Client: The target is an MSMEG_0570 family protein from Gammaproteobacteria.

Target sequence: MPAVNFTLIWPDGEQAQYYSPSTVIYQHLEAGTSYSQRDFGERIRQALTRASDRVQERFGYACSAASAELATLETKLKQLHTQKISGEIQVLEFRQ

Starting minibinder: NYIREIERLFALLHSPSARFFIIQQAFDIIGAGNKDARRLRRRLPGSPGEAQRRFSAMSEKEQEEFLKELLSIVKGDEKKLRAALRVLLAFMED

Predicted complex (target, then binder):
């Protein structure tokens, strides 16, 4: 712990800020790097699952914010696929 | 009194990300099925990232009042209040 915000630029042009309850996300994403949609999906699922697990181990309660953010991100990836929008996701920055 | 101690320590904590983390953990400690917690969560709509931006835009006093309302939901539940205090103390031990 501490919590981290990360900003993404999506291939449809949307720029949005997201939440991780743990710095574990630094092990999965790098600022300034772009990832394919499939690679990003794999990385973010691992990162937010691990973040919730660390919160649960430390405090005894799973982090619902991590699960909710993962659902938000996976919904966006599904929307891009359904709309046939290709391109990579860029990690713009982290803020603590 | 656990509530007063939590409120006192929270007021001393000036990190917006730490404050938001504590709020989120308090919601998880209370549980998703609580009607009063769901009502209060609607004041922070959207994804966790959006909720954090809205919470961080509140003044520190408004954030403290939000915590006060949240803790009142579990008034008298010492186990849950101790869990909330434990989270807060993790930020005070540095």
């Amino acid at each position: 712990m501490p919590a981290v915000n990360f900003t993404l630029i999506w291939p449809d042009g949307e720029q949005a800020q997201y939440y991780s309850p743990s710095t574990v996300i630094y092990q999965h994403l790098e600022a300034g790097t772009s990832y394919s949609q499939r690679d990003f999906g794999e990385r973010i699922r691992q990162a937010l699952t691990r973040a919730s697990d660390r919160v649960q181990e430390r405090f005894g309660y799973a982090c619902s914010a991590a699960s909710a953010e993962l659902a938000t991100l996976e919904t966006k990836l599904k929307q891009l696929h359904t709309q046939k929008i290709s391109g990579e996701i860029q990690v713009l920055e982290f803020r603590q | 009194n656990y509530i007063r101690e939590i409120e006192r320590l929270f007021a001393l904590l000036h990190s917006p990300s730490a404050r938001f983390f504590i709020i989120q953990q308090a919601f998880d400690i209370i549980g998703a099925g609580n009607k009063d917690a769901r009502r209060l969560r609607r004041r922070l709509p959207g994804s966790p990232g959006e909720a954090q931006r809205r919470f961080s835009a509140m003044s520190e006093k408004e954030q403290e009042e939000f915590l006060k309302e949240l803790l009142s939901i579990v008034k008298g539940d010492e186990k849950k209040l101790r869990a909330a205090l434990r989270v807060l103390l993790a930020f005070m031990e540095d």

Consultant: All structures and shifts in binding described here are predictions, not measurements.

Client: What happens with phenylalanine in place of the binder's Pro48, in helix 4?

Consultant: Predicted binding is weaker than for the starting design, which remains the incumbent. Proline rests against the target's Tyr19, Ala65, Ala68 and Glu69. Phenylalanine loses Glu69, and binder Gln24 loses target Ala65, suggesting that the large ring fits awkwardly.

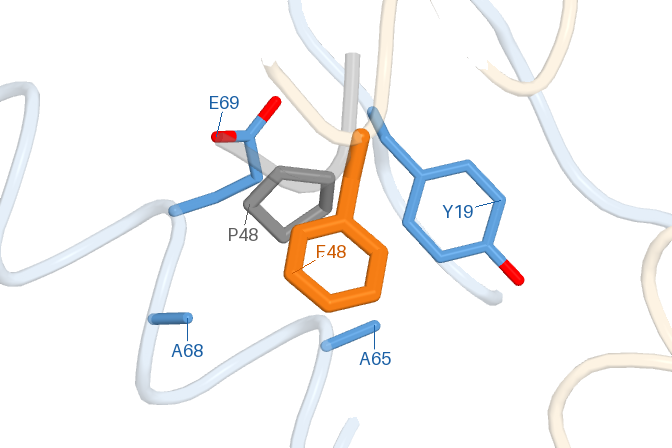
Phenylalanine (orange) in place of Pro48 (gray), with target Tyr19, Ala65, Ala68 and Glu69 in blue. In every panel, a dashed line is a polar contact in that particular model; the text counts only contacts that most of the models share.

Client: And tryptophan in place of Asp28, in helix 2, with methionine in place of Ala90, in helix 6?

Consultant: Predicted binding is far weaker. Asp28 hydrogen-bonds to the backbone and side chain of target Ser64, while Ala90 touches target Phe59. The variant cannot be placed reliably on the target. Losing the aspartate's bonds is a plausible cause, but neither change is isolated.

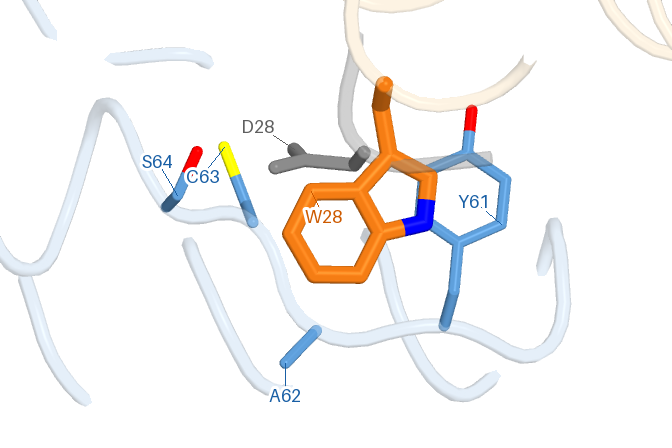
Tryptophan in place of Asp28, with target Tyr61, Ala62, Cys63 and Ser64.

Client: What about glycine in place of Ala90?

Consultant: Predicted binding is about the same, so alanine stays. The contact with target Phe59 disappears along with the methyl group, while the backbone gains a hydrogen bond to target Arg58. The two may offset each other.

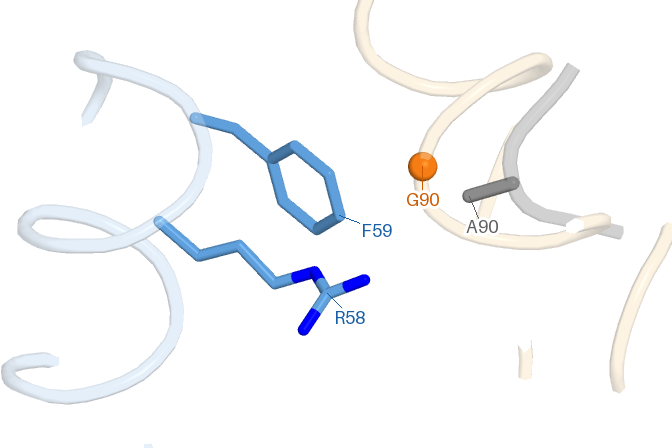
Glycine in place of Ala90, with target Arg58 and Phe59.

Client: How does tyrosine in place of Gln52, in helix 4, fare?

Consultant: It weakens predicted binding. Glutamine hydrogen-bonds to target Asn5 and lies against Tyr19. Tyrosine touches both without making that bond, and binder Gln24 loses target Ala65. A rigid ring may suit this spot less than a flexible chain.

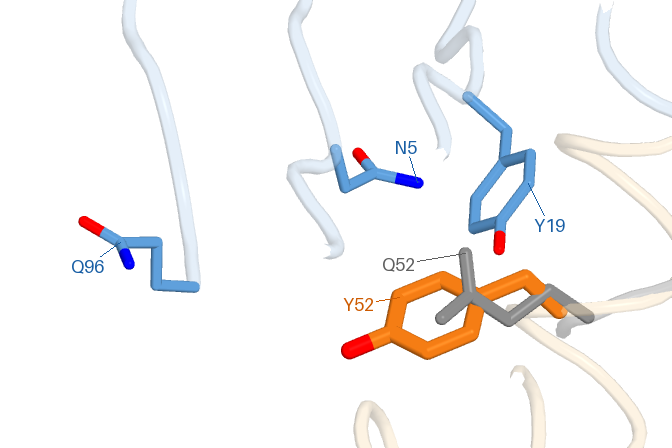
Tyrosine in place of Gln52, with target Asn5, Tyr19 and Gln96.

Client: And tryptophan in place of Ile29, in helix 2?

Consultant: Predicted binding is weaker. Either side chain leans on target Tyr61, and the variant even adds contacts elsewhere, including a hydrogen bond from binder Ser17 to the backbone of target Ala3. The contacts do not explain the decline.

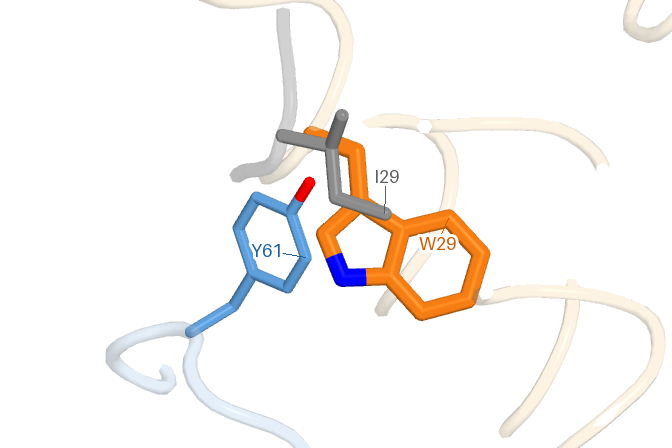
Tryptophan in place of Ile29, with target Tyr61.

Client: What does tryptophan in place of Arg86, in helix 6, do?

Consultant: It makes predicted binding much weaker. Arginine only grazes target Arg58 and Phe59, yet the variant has no dependable bound arrangement. A bulky hydrophobic group may be unwelcome at this edge, though such light contacts cannot establish why.

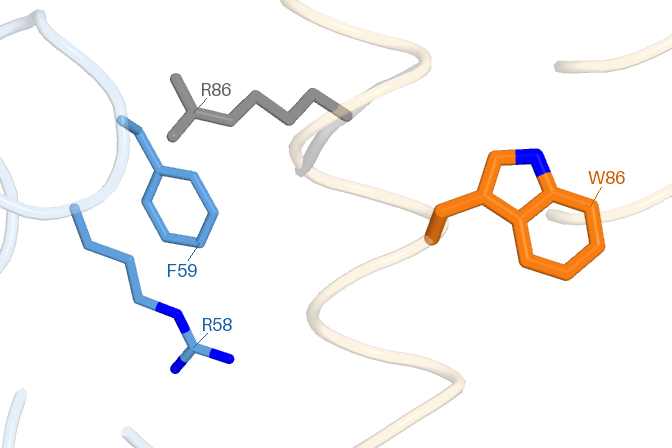
Tryptophan in place of Arg86, overlaid on the incumbent's pose, with target Arg58 and Phe59.

Client: What about aspartate in place of its neighbour Val87?

Consultant: Predicted binding is far weaker here too. Valine sits against target Phe59. Aspartate keeps that contact and hydrogen-bonds to target Tyr61, while binder Asp28 loses its packing against target Ser64. Stripping water from a charge beside aromatic rings probably costs more than a hydrogen bond repays.

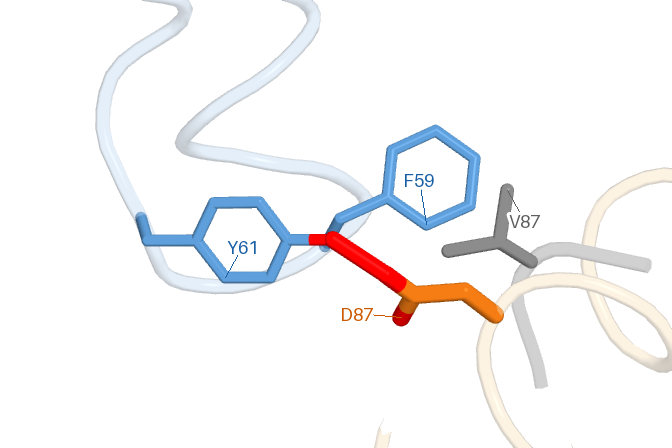
Aspartate in place of Val87, with target Phe59 and Tyr61.

Client: And arginine in place of Ile29?

Consultant: The result is weaker predicted binding. Arginine still meets target Tyr61 and adds a hydrogen bond to the backbone of target Phe59, but binder Asp28 no longer nestles against target Ser64. Taken with the tryptophan variant, this suggests that position 29 prefers a compact side chain.

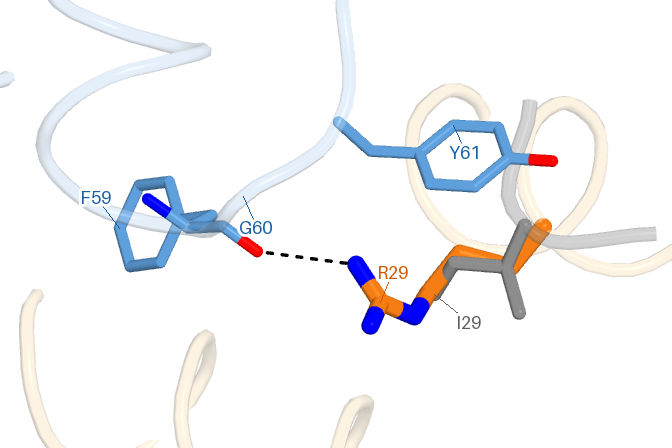
Arginine in place of Ile29, with target Phe59, Gly60 and Tyr61.

Client: How about asparagine in place of Pro48?

Consultant: Predicted binding is weaker. Asparagine keeps target Tyr19 and Ala65, loses Ala68, and hydrogen-bonds to Ala65 and Glu69. Binder Ser47 and Gly49 also gain bonds to target Gln17 and Asn5, respectively. These additions may not make up for proline's rigidity and snug fit.

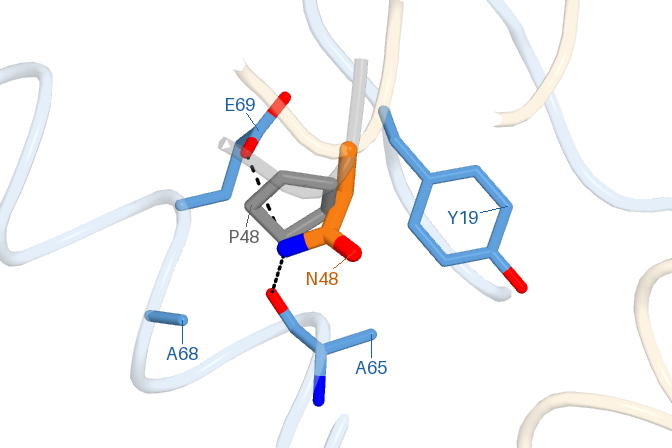
Asparagine in place of Pro48, with target Tyr19, Ala65, Ala68 and Glu69.

Client: What happens with lysine in place of Ala90?

Consultant: Predicted binding is stronger, and this variant becomes the incumbent. Lysine retains the contact with target Phe59 and adds a backbone hydrogen bond to target Arg58, while binder Phe91 now reaches Phe59 too. Glycine makes that bond without benefit, so the gain may come from combining it with packing, which lysine's long hydrocarbon stem can supply.

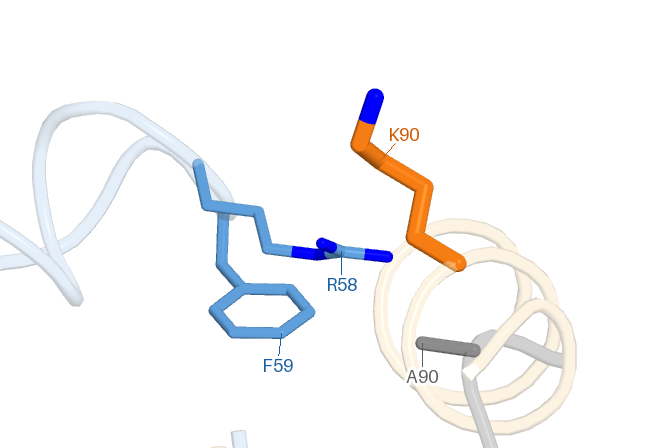
Lysine in place of Ala90, with target Arg58 and Phe59.

Client: And serine in place of Ala11, in helix 1, with valine in place of Phe91, in helix 6?

Consultant: Predicted binding hardly moves, and neither change is kept. Position 11 has no stable contact with the target either way. Valine touches target Phe59 as phenylalanine does, so a ring seems unnecessary at position 91.

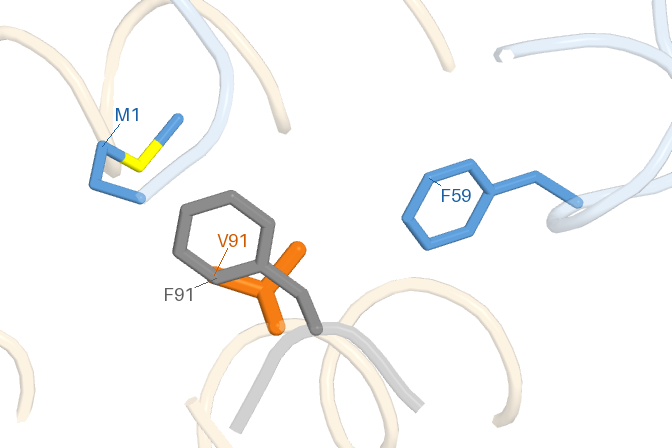
Valine in place of Phe91, with target Met1 and Phe59.

Client: What about leucine in place of Gln25, in helix 2?

Consultant: That gives stronger predicted binding, so Leu25 joins Lys90 in the incumbent. Glutamine only brushes the target's Val55, Phe59, Tyr61 and Cys63, whereas leucine settles against Val55 and Phe59. Covering this hydrophobic patch with a nonpolar side chain likely outweighs the loss of a hydrogen bond between binder Asp94 and the backbone of target Met1.

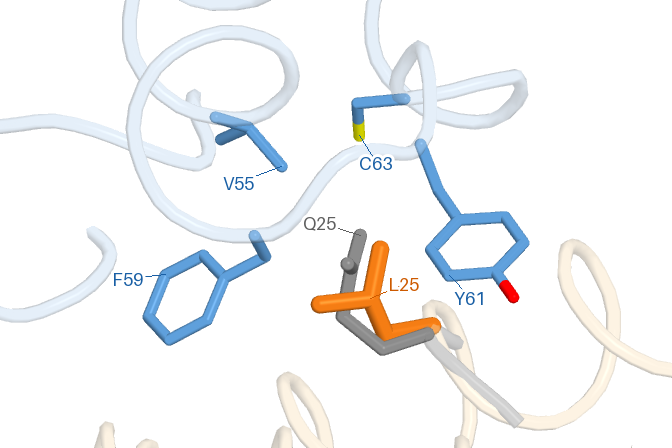
Leucine in place of Gln25, with target Val55, Phe59, Tyr61 and Cys63.

Client: And glutamine in place of Glu50, in helix 4?

Consultant: Predicted binding is essentially unchanged, so Glu50 stays. Both residues merely skim target Gln17. Binder Gly49 and Arg53 gain hydrogen bonds to target Asn5, and binder Ser47 leaves target Thr72, with no evident net benefit.

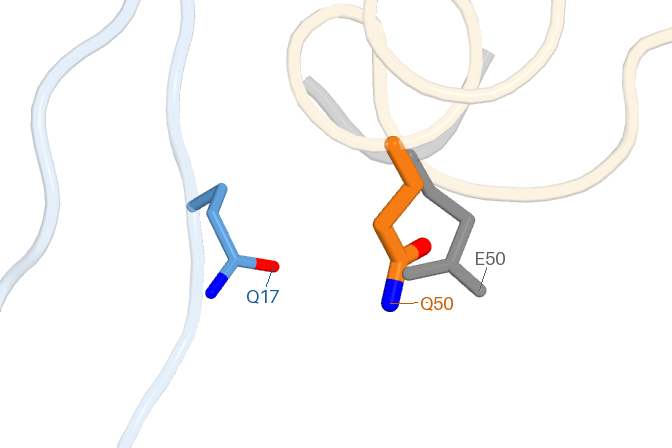
Glutamine in place of Glu50, with target Gln17.

Client: How about histidine in place of Pro48, together with glutamate in place of Gln52?

Consultant: The pair strengthens predicted binding, and both enter the incumbent. Histidine keeps proline's packing against target Tyr19 and Ala65, gives up that against Ala68 and Glu69, and bonds to Glu69 through its backbone. Glutamate preserves glutamine's contacts with target Asn5 and Tyr19.

Nearby, binder Ser47 trades target Thr72 for Tyr18 and a bond to the Gln17 backbone, and binder Gly49 bonds to target Asn5, though binder Leu25 loses target Val55. A closer fit along the target's strands may help, but the asparagine variant gains similar bonds without benefit. Neither change can take the credit alone.

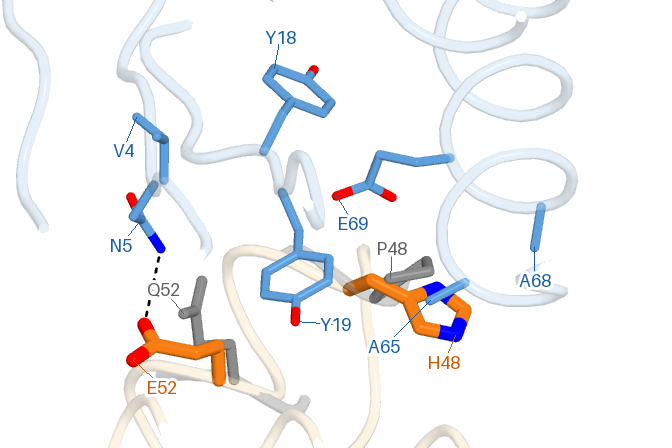
Histidine in place of Pro48 and glutamate in place of Gln52, with target residues including Asn5, Tyr18, Tyr19, Ala65 and Glu69.

Client: What does methionine in place of Glu52 do?

Consultant: It leaves predicted binding about level, and glutamate stays. Methionine gives up the hydrogen bond to target Asn5 but lies along the target's Ala3, Val4, Asn5 and Tyr19, while binder Leu25 regains target Val55. Broader packing appears to compensate for the bond.

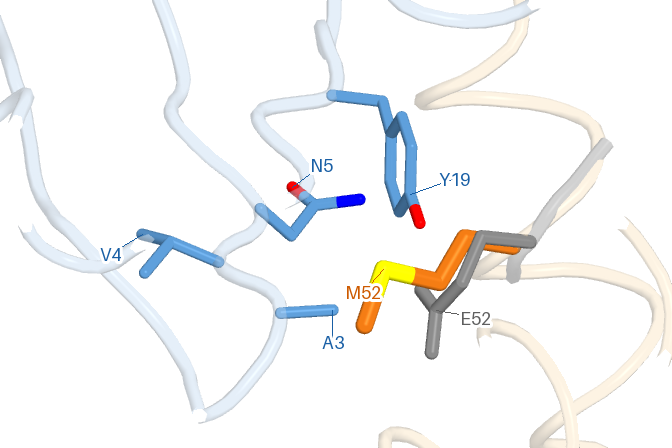
Methionine in place of Glu52, with target Ala3, Val4, Asn5 and Tyr19.

Client: And tryptophan in place of Phe91, with serine in place of Asp94 at the binder's tail?

Consultant: Predicted binding is much the same, so the incumbent stands. Tryptophan maintains the contact with target Phe59, serine loses aspartate's salt bridge to target Arg58, and binder Leu25 regains target Val55. Either the bridge contributes little or the other differences mask its loss.

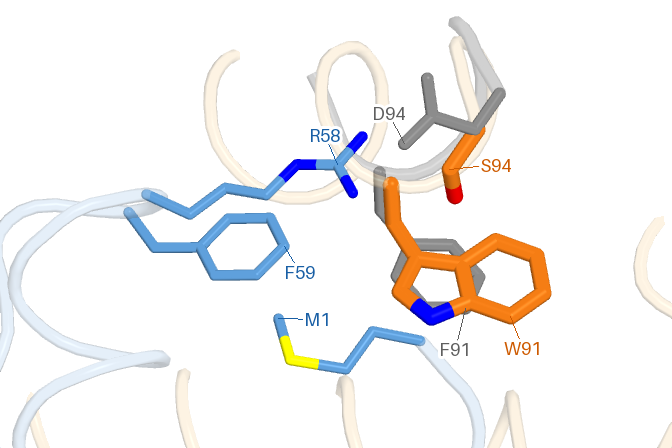
Tryptophan in place of Phe91 and serine in place of Asp94, with target Met1, Arg58 and Phe59.

Client: What about threonine in place of Ser47, in the loop before helix 4?

Consultant: There is no clear shift in predicted binding, and serine stays. Both residues carry a hydroxyl, bond to the backbone of target Gln17 and touch target Tyr18. The extra methyl seems to add little, even though binder His48 gains packing against target Glu69.

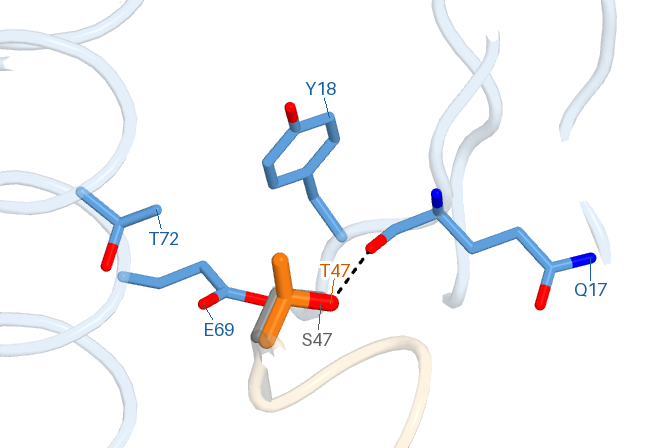
Threonine in place of Ser47, with target Gln17, Tyr18, Glu69 and Thr72.

Client: How about proline in place of His48, with histidine in place of Phe91?

Consultant: Predicted binding comes out weaker, and neither is kept. Proline recovers its original contacts, but binder Ser47 and Gly49 lose their links to target Gln17, Tyr18 and Asn5. The more polar His91 scarcely reaches target Phe59. Either loss could matter, and a new salt bridge from binder Glu52 to target Arg95 does not rescue the pair.

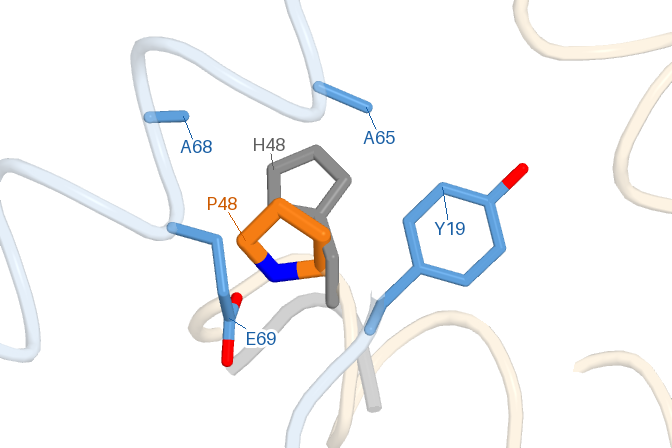
Proline in place of His48, with target Tyr19, Ala65, Ala68 and Glu69.

Client: And tyrosine in place of Phe21, in helix 2, with glutamine in place of Asp94?

Consultant: This pair has weaker predicted binding and is not kept. Phenylalanine contacts the target's Pro21, Val55 and Phe59, and tyrosine exchanges Val55 for Ala3. Glutamine loses the salt bridge to target Arg58, and binder Gly49 loses its bond to target Asn5. Since the Ser94 variant tolerates losing that bridge, tyrosine's hydroxyl in a hydrophobic patch is the likelier cause, though it is not isolated.

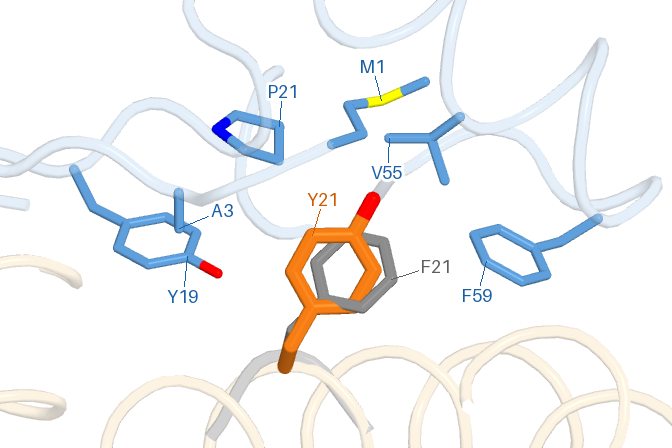
Tyrosine in place of Phe21, with target residues including Ala3, Pro21, Val55 and Phe59.

Client: Which design is best overall?

Consultant: The incumbent with leucine in place of Gln25, histidine in place of Pro48, glutamate in place of Gln52 and lysine in place of Ala90. Its predicted binding is far stronger than the starting design's, and its interface is modelled with confidence.

Final sequence: NYIREIERLFALLHSPSARFFIIQLAFDIIGAGNKDARRLRRRLPGSHGEAERRFSAMSEKEQEEFLKELLSIVKGDEKKLRAALRVLLKFMED

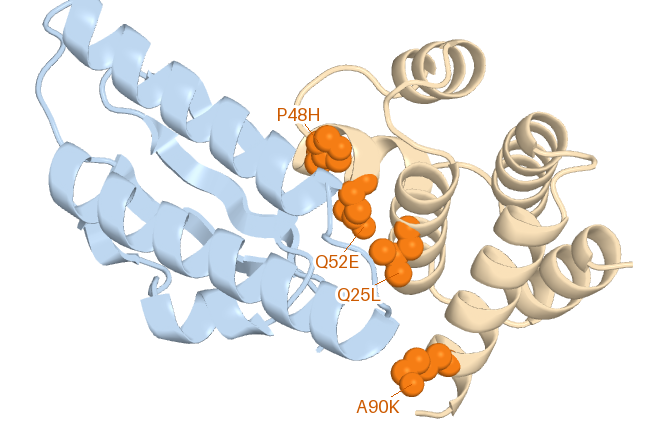
The final complex, with the target pale blue, the binder pale orange and side chains that differ from the start as orange spheres.

Client: What does this target want from a binder?

Consultant: The predictions favor nonpolar cover over the target's Val55, Phe59 and Tyr61, supplied by binder Phe21, Leu25, Ile29, Val87 and the stem of Lys90. Binder position 91 appears to accept hydrophobic side chains of several sizes. Beside this patch, they favor keeping binder Asp28, bonded to target Ser64, and binder Arg86.

At the second patch, around the target's Asn5, Gln17, Tyr19, Ala65 and Glu69, they favor binder His48 paired with a flexible residue at 52, glutamate or methionine, and a small hydroxyl residue at 47. Binder Phe20 and Gln24 also touch this region, but no variant probes them.

The predictions argue against a negative charge at binder position 87, long or bulky replacements at 29, tryptophan at 86, tyrosine at 52, and phenylalanine or asparagine at 48. Tryptophan at 28 and tyrosine at 21 are suspect, though each appears only in a pair. Extra hydrogen bonds alone are a poor guide, and the predictions favor them where the surrounding side chains also fit.